Side-chain swaps in a nanobody directed at a thioesterase

The target was a thioesterase from Gammaproteobacteria: MSSASQGISPKVEQATLLFESPVLPEWIDYNGHMNDACYVIAFSQAVDGFMSLIDLNEAFREQHSVSIYTLQSMVSYLQEVSEGQNIAIKGQLLESDAKKLRLFLTMYHADTHDKLATMETLLLHMDMKIHKATPFLPHTLSLVEAIQAAHNKLETPSNAGKPISLKRI

The starting binder was a nanobody, numbered sequentially along its chain: QVQLVETGGGLVQAGGSLRLSCATSGFTSRVQNTGWYRQAPGKERELVASILPFDVIVYADSVKGRFTISRDNAKNTISLEMNSLKPDDTAVYYCNIILVGPVTTSNWGQGTQVTVSS

Here is the predicted structure of the unmutated complex.
């Protein structure tokens, strides 16, 4: 897979960069490659990046007694990566409503632009005082709607919404 | 060290204009969001305007049509042009940037006072 040579200029400028880091020594398994659990750690940090994008970071959540719960996630592992190589995660908001976000995250090798992994995740906004789903506050919802409108211009990732199967993916 | 320095605040009569500027420095990480927030006495800090990575700009309803946010990447500055100011716009205005990295960070300036007299 070649992101640069496919003749398709990815809309990198419209997909949101949410995370970047070198692969850390503590992420490496005995084979010298990034452990599968550590991909999820990186994706979790990218989700926090998305929360910052919509003005719903940790400080805001503590102040307003709200939280973001993960309802479902699916991770696809496409390519291994070694210590010291640079990775980046970009996010696309696939759908949203007053209380939920479905976010599609793609991890790239920052230098080659090869896709390393993807995570599709369904997130729920929670009122922590009563432990129930609650609509986003108006300003957060305005940011979500603005991002949704921008991301609607992007093509849907080919593996979004696909079940785990032995069939071709 | 990340530094954000706001300038341009002051006292202005209702109907007047001010231009706020925020000089940013001390980082190599990519900027995800830039924004202006404000906090009036006894109230929570609220978003005034934000520039998202897609050239999408979001304004609070209370300032739409009167305020304009802009960014000059060559100068590393974020500006807020405030026109038709009202006494309700009186607040401390804070510049904010969100930096991408292994951990996303939210970085704030010290704030600049805007006072709109009737």
């Amino acid at each position: 897979m070649s992101s640069a040579s496919q003749g398709i200029s990815p809309k990198v400028e419209q997909a949101t960069l949410l995370f970047e880091s070198p692969v850390l020594p503590e992420w490496i398994d005995y084979n010298g490659h990034m452990n599968d659990a550590c991909y999820v750690i990186a994706f979790s940090q990218a989700v926090d990046g998305f929360m910052s994008l919509i003005d719903l970071n940790e400080a805001f959540r503590e102040q307003h007694s709200v939280s973001i719960y993960t309802l479902q996630s699916m991770v696809s592992y496409l390519q291994e990566v070694s210590e010291g190589q640079n990775i980046a995660i970009k996010g696309q908001l696939l759908e949203s409503d007053a209380k939920k976000l479905r976010l599609f995250l793609t991890m790239y090798h920052a230098d080659t632009h090869d896709k390393l992994a993807t995570m599709e995740t369904l997130l729920l906004h929670m009122d922590m005082k009563i432990h129930k789903a609650t609509p986003f506050l108006p300003h957060t919802l305005s940011l979500v709607e603005a991002i949704q409108a921008a991301h609607n211009k992007l093509e849907t990732p080919s593996n979004a919404g696909k079940p785990i199967s032995l069939k071709r993916i | 060290q990340v530094q954000l320095v706001e300038t341009g605040g002051g006292l202005v009569q209702a109907g007047g204009s001010l231009r706020l500027s925020c000089a940013t420095s001390g980082f190599t990480s990519r900027v995800q969001n830039t924004g202006w927030y404000r906090q009036a006495p006894g109230k929570e800090r609220e978003l005034v305007a934000s520039i998202l990575p897609f050239d999408v700009i979001v304004y609070a309803d209370s300032v739409k049509g009167r305020f304009t946010i802009s960014r000059d990447n060559a100068k590393n500055t974020i500006s807020l042009e405030m026109n038709s100011l009202k006494p309700d716009d009186t607040a401390v205005y804070y510049c904010n940037i969100i930096l991408v990295g292994p951990v996303t960070t939210s970085n704030w300036g010290q704030g600049t006072q805007v006072t709109v007299s009737s």

All structures and binding effects described here were computed, and none was measured.

With the first candidate, G101A, recognition of the target was predicted to deteriorate sharply. Binder Gly101, in CDR3, had formed a backbone-to-backbone hydrogen bond with target Glu20, whereas the variant could not be placed reliably on the target. Glycine may permit a close approach or a backbone bend that even a methyl group obstructs. The starting design remained the running best.

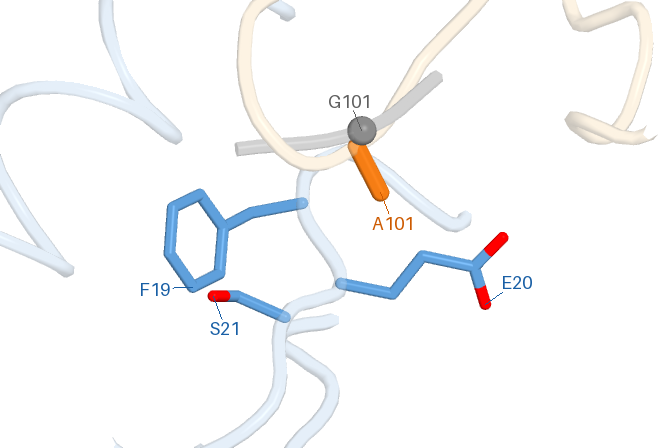
G101A is laid onto the earlier design's pose near target Phe19, Glu20 and Ser21, with the old side chain gray, the new one orange and target residues blue. Throughout, dashed lines are the polar contacts of just the one model drawn; only those that persist from model to model count as bonds in the text.

Relative to the running best, Q32E/F54W/G101H seemed to strongly disfavor complex formation in the model. Binder Gln32 in CDR1 had hydrogen-bonded to the target's Gly49 backbone and touched its Leu53, while binder Phe54 in CDR2 had rested against target Gln14. No dependable pose emerged. Replacing Gly101 could have sufficed, leaving the other swaps unjudged.

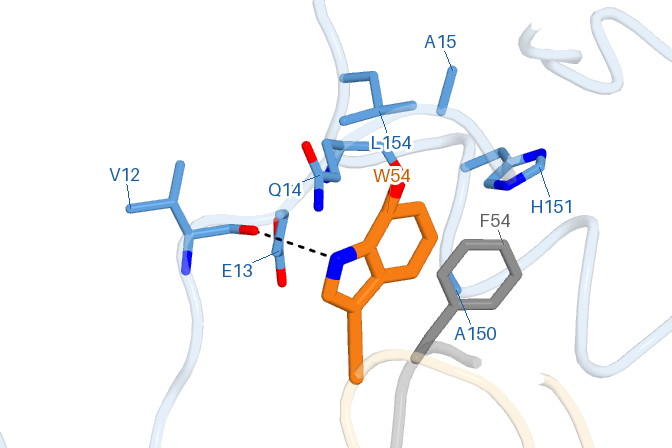
F54W is shown near target Val12, Glu13, Gln14 and His151.

After V100M, the binder was predicted to hold the target far more loosely than the running best did. Binder Val100 in CDR3 had lain along the target strand from Leu17 to Glu20, but the methionine variant found no convincing placement. Both residues are nonpolar, which suggested that valine's short, branched shape mattered.

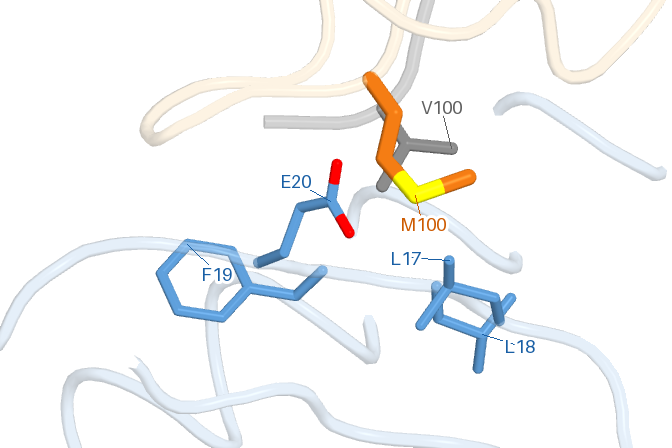
V100M is shown with target Leu17, Leu18, Phe19 and Glu20.

In the model, Q32S/P53S/G101Y rendered the binder much less sticky toward the target. Binder Pro53 in CDR2 had sat against target Thr16 and Leu53. Serine there would offer less nonpolar surface, and serine at 32 less reach, but the pose was too uncertain to read and Gly101 had again been replaced.

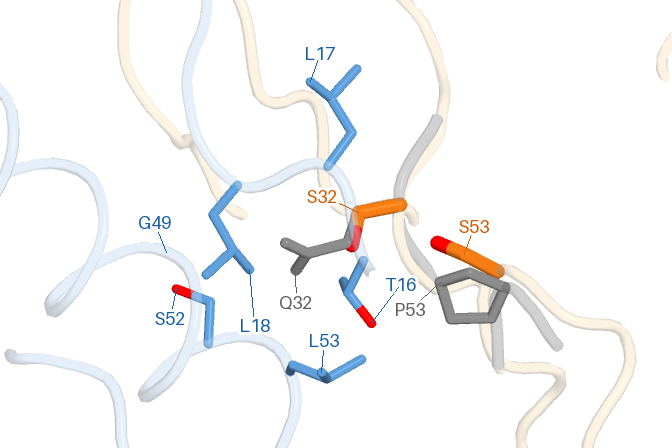
Q32S and P53S are laid onto the earlier design's pose near target Thr16, Gly49 and Leu53.

The R30N/L52K/F54I variant was expected to bind about as well as the running best and was not kept. In CDR1, binder Asn30 made a hydrogen bond to target Glu20 where arginine had made a salt bridge. In CDR2, Lys52 kept leucine's contact with target Leu143, lost Ile147 and paired with the target's Asp55. Binder Ile54 met target Ile147 and Ala150 instead of Gln14. Framework Tyr37 lost its hydrogen bond to the target's Asp55, so gains and losses may have cancelled.

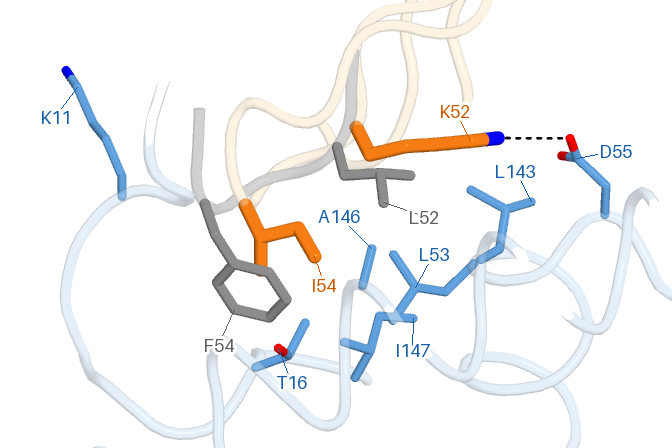
F54I and L52K are shown with target Asp55, Leu143 and Ile147.

With I98W, predicted recognition of the target fell steeply. Binder Ile98 in CDR3 had only grazed the target's helical Ser52, and the variant had no trustworthy pose. There was probably too little room for an indole ring.

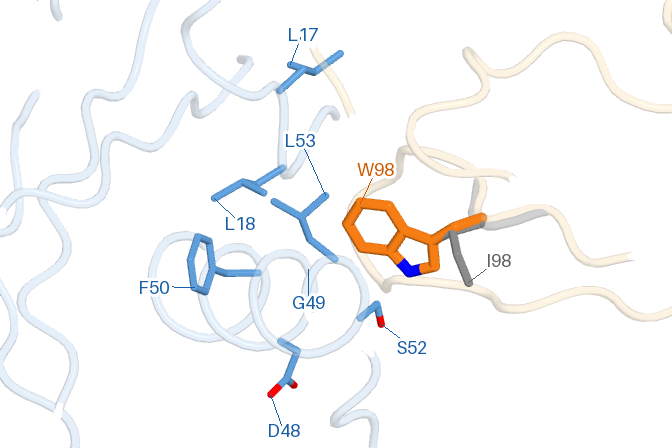
I98W is laid onto the earlier design's pose near target Gly49, Ser52 and Leu53.

Compared with the running best, the CDR1 swaps S29Q/R30K/Q32L appeared to favor complex formation in the model. Binder position 29 made no lasting contact before or after, and Lys30 preserved arginine's contact with target Leu17 and salt bridge to Glu20. Binder Leu32 gave up the hydrogen bond to target Gly49 but stayed against Leu53, while Ile98 settled against target Ser52. Pairing two leucines plausibly helped, although no swap was isolated. This candidate became the running best.

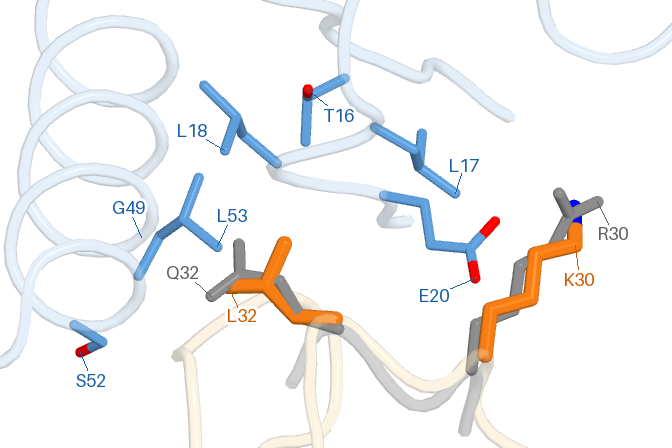
Q32L and R30K are shown with target Leu17, Glu20, Gly49 and Leu53.

After V56L, the modelled binder held the target about as tightly as the running best did. The longer CDR2 side chain kept valine's contact with target Ala146 and also reached Ile147, while framework Glu44 lost a hydrogen bond to target Gln63. The added nonpolar contact brought no net benefit, and valine stayed.

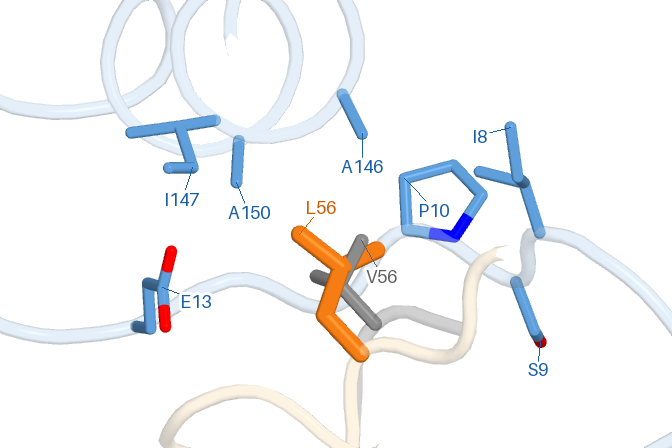
V56L is shown with target Ala146, Ile147 and Ala150.

By prediction, F54D made the binder stickier toward the target. Binder Phe54 had lain along target Glu13, Gln14 and Ala15, whereas aspartate touched only Val12. The binder's Asp55 also lost a salt bridge to target Lys11, and its Glu44 the bond to Gln63. The contacts did not explain the gain, though a polar group may suit this largely polar stretch. F54D was carried forward.

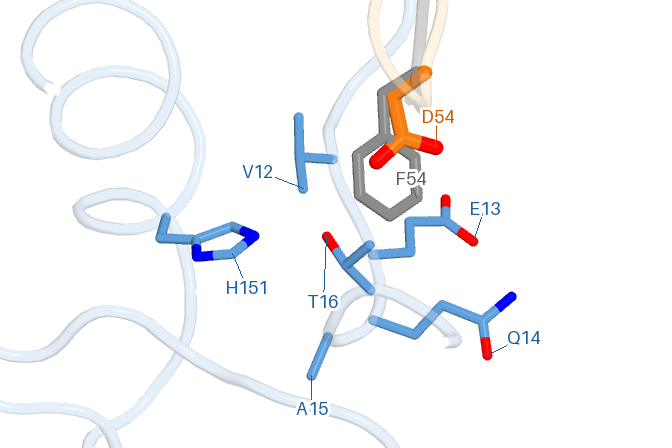
F54D is shown with target Val12, Glu13, Gln14 and Ala15.

The L32I/P102W/V103N variant was predicted to bind far less avidly than the running best. Binder Ile32 still met target Leu53. In CDR3, Pro102 had touched only target Ser21, while tryptophan spread across Phe19, Leu24, Trp27, Ile41 and Gln45. The backbone of binder Asn103 hydrogen-bonded to target Gln45, which valine had only brushed. However, the Gly101 bond to target Glu20 disappeared, suggesting that the new contacts came at the cost of the loop's alignment.

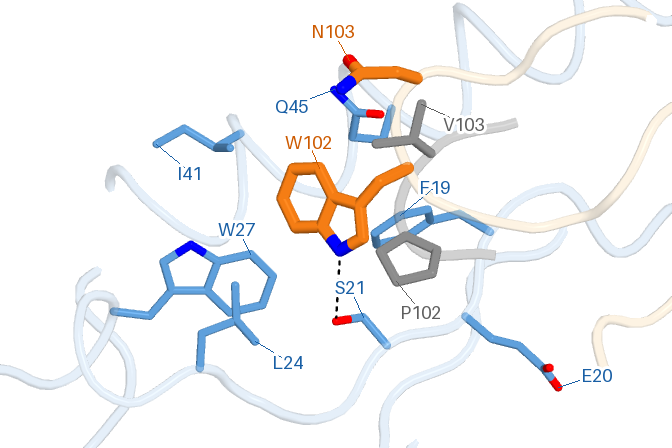
P102W and V103N are shown with target Phe19, Ser21, Trp27 and Gln45.

With L32S/G101Q/P102A, computed recognition of the target deteriorated markedly. Binder Ser32 scarcely reached target Leu53, and framework Glu44 lost its hydrogen bond to target His64. The backbone bond to target Glu20 passed from binder position 101 to Ala102. Making that bond from the neighboring residue was apparently not enough, although the swaps could not be separated.

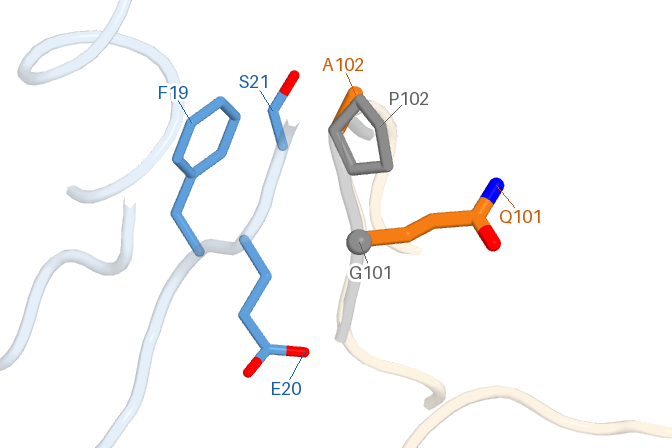
P102A and G101Q are shown with target Phe19, Glu20 and Ser21.

Relative to the running best, I98N seemed to favor the modelled complex. Binder Ile98 had pressed against target Ser52, whereas asparagine only skimmed it, and no new bond accounted for the gain. Given the tryptophan result, a compact, polar residue may fit more easily beside this serine. I98N joined the running best.

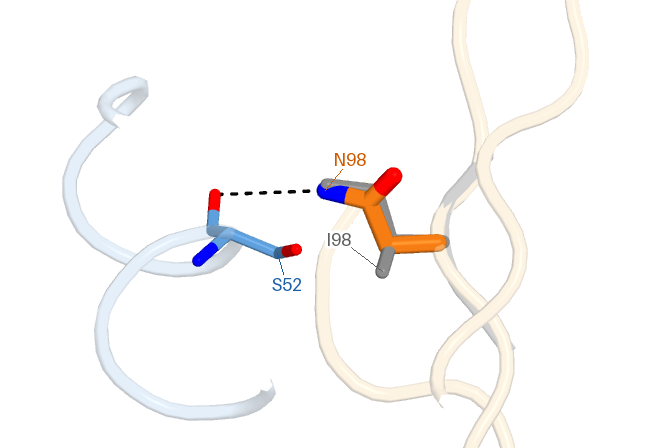
I98N is shown with target Ser52.

After V100Q, the binder was expected to hold the target much more loosely than the running best did. Binder Gln100 hydrogen-bonded to the target's Leu17 backbone in place of valine's contacts with Leu17, Phe19 and Glu20. The pose shifted, separating binder Lys30 from target Leu17, Gly101 from Glu20 and Pro102 from Ser21. As with methionine, a longer side chain seemed unable to seat CDR3 on the strand.

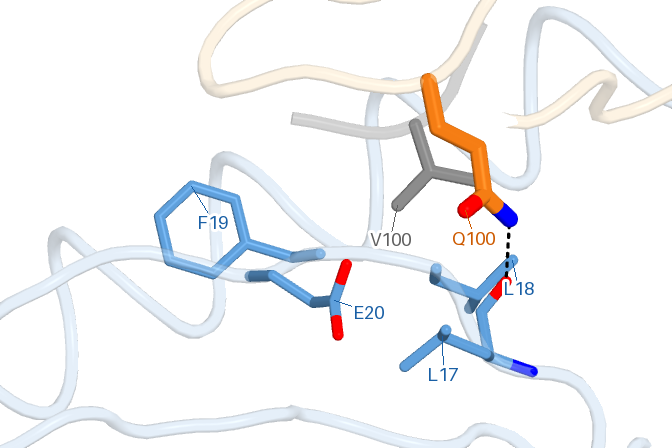
V100Q is shown with target Leu17, Leu18, Phe19 and Glu20.

In the model, D54Y left the binder about as sticky toward the target as before. Tyrosine kept the contact with target Val12, reached Ala150 and hydrogen-bonded to Gln14, Thr16 and His151, while binder Val56 lost touch with target Ala146. Position 54 thus accommodated polar groups on side chains of very different size, but the extra bonds brought no clear advantage. Aspartate was retained.

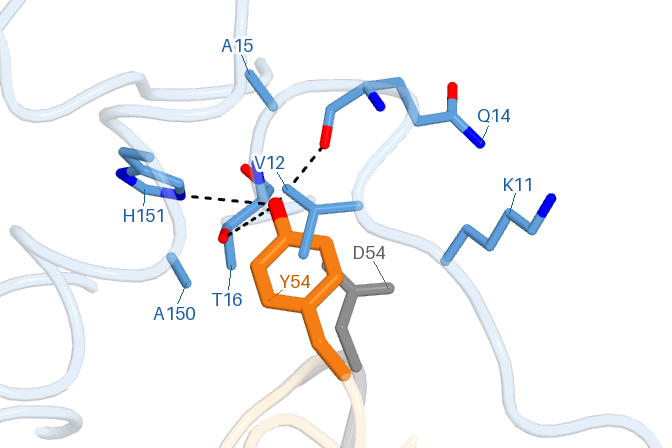
D54Y is shown with target Val12, Gln14, Thr16, Ala150 and His151.

The P53S/G101F/P102R variant was likely, by computation, to bind much less avidly than the running best. Binder Ser53 lost proline's contacts with target Thr16 and Leu53. Binder Phe101 lay against target Pro22, Arg102 took over the backbone bond to Glu20, and Val100 came away from Leu17 and Glu20. A displaced CDR3 was again a plausible cause, perhaps compounded by the change in CDR2.

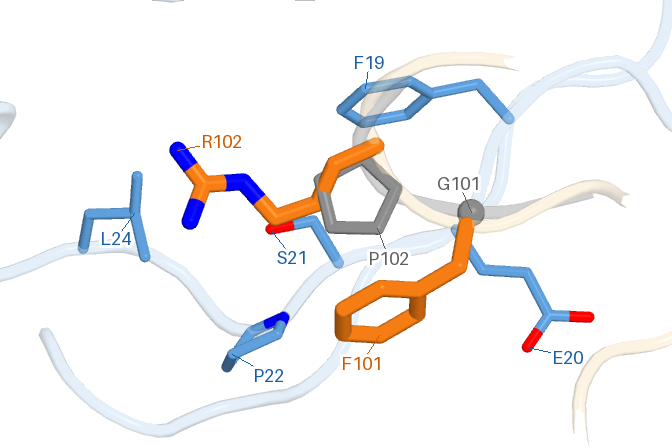
P102R and G101F are shown with target Glu20, Ser21, Pro22 and Leu24.

With L52F/G101S/T104D, recognition of the target was predicted to worsen greatly. Binder Phe52 kept leucine's contacts with target Leu53, Leu143 and Ile147. In CDR3, however, Ser101 made no persistent contact, Pro102 left target Ser21, and Asp104 only brushed target Ser52 where threonine had rested on Gly49. The damage therefore appeared to lie in CDR3, though phenylalanine was not tested alone.

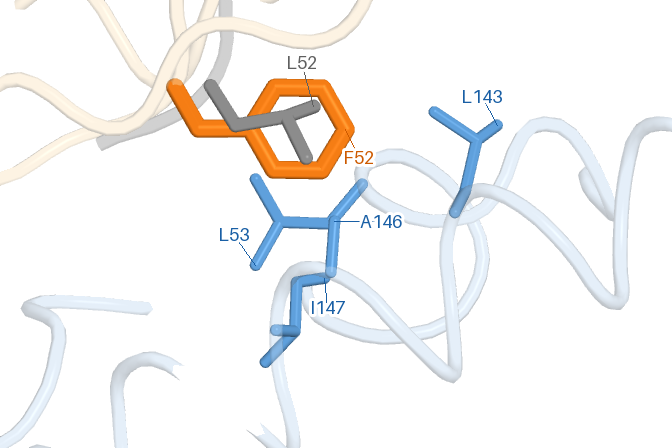
L52F is shown with target Leu53, Leu143, Ala146 and Ile147.

Compared with the running best, L32Y/D54Q/N98S seemed to strongly disfavor the predicted complex. Binder Tyr32 extended beyond target Leu53 to Leu18 and Ser52 and hydrogen-bonded to the backbone of Gly49 and Phe50. Binder Gln54 added a hydrogen bond to target Thr16, and Ser98 made no steady contact. The Gly101 bond to target Glu20 was lost, possibly because the tyrosine crowded CDR3, but no swap could be singled out.

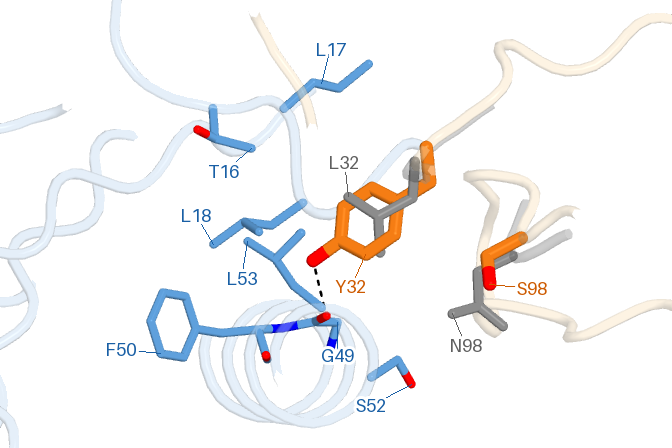
L32Y and N98S are shown with target Leu18, Gly49, Ser52 and Leu53.

The best design overall carried S29Q/R30K/Q32L/F54D/I98N. It had a confidently modelled interface and was predicted to bind far better than the starting design.

Its sequence was: QVQLVETGGGLVQAGGSLRLSCATSGFTQKVLNTGWYRQAPGKERELVASILPDDVIVYADSVKGRFTISRDNAKNTISLEMNSLKPDDTAVYYCNINLVGPVTTSNWGQGTQVTVSS

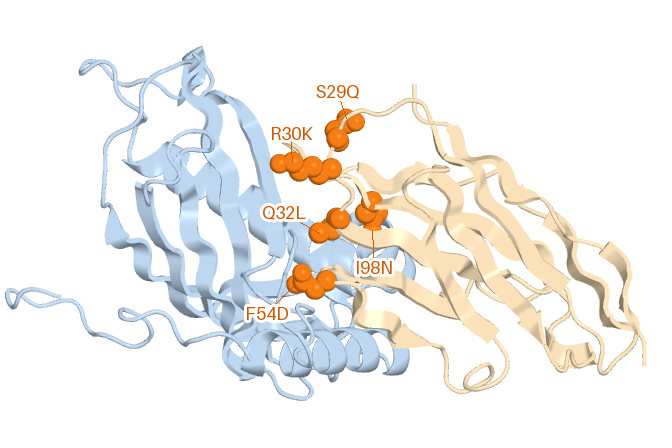
The final complex is shown with the target pale blue, the binder pale orange and the side chains that differ from the start as orange spheres.

Above all, the predictions favored keeping CDR3 seated on the target strand from Leu17 to Ser21, with the binder's short, branched Val100, its Gly101 backbone bonded to Glu20, and Pro102 against Ser21. In CDR1, the best design set a positive charge at 30 against target Glu20 and leucine at 32 against target Leu53. Binder Leu52, Pro53, Val56 and Val58, with framework Leu47, together covered the nonpolar helical surface of target Leu53, Leu143, Ala146 and Ile147. Framework Tyr37 and Glu44 supplied hydrogen bonds to the target's Asp55 and His64.

The predictions also favored aspartate or tyrosine at binder position 54 and asparagine at 98. They argued against replacing Gly101, lengthening Val100, putting tryptophan at 98, or adding contacts at the expense of the backbone bond between binder Gly101 and target Glu20.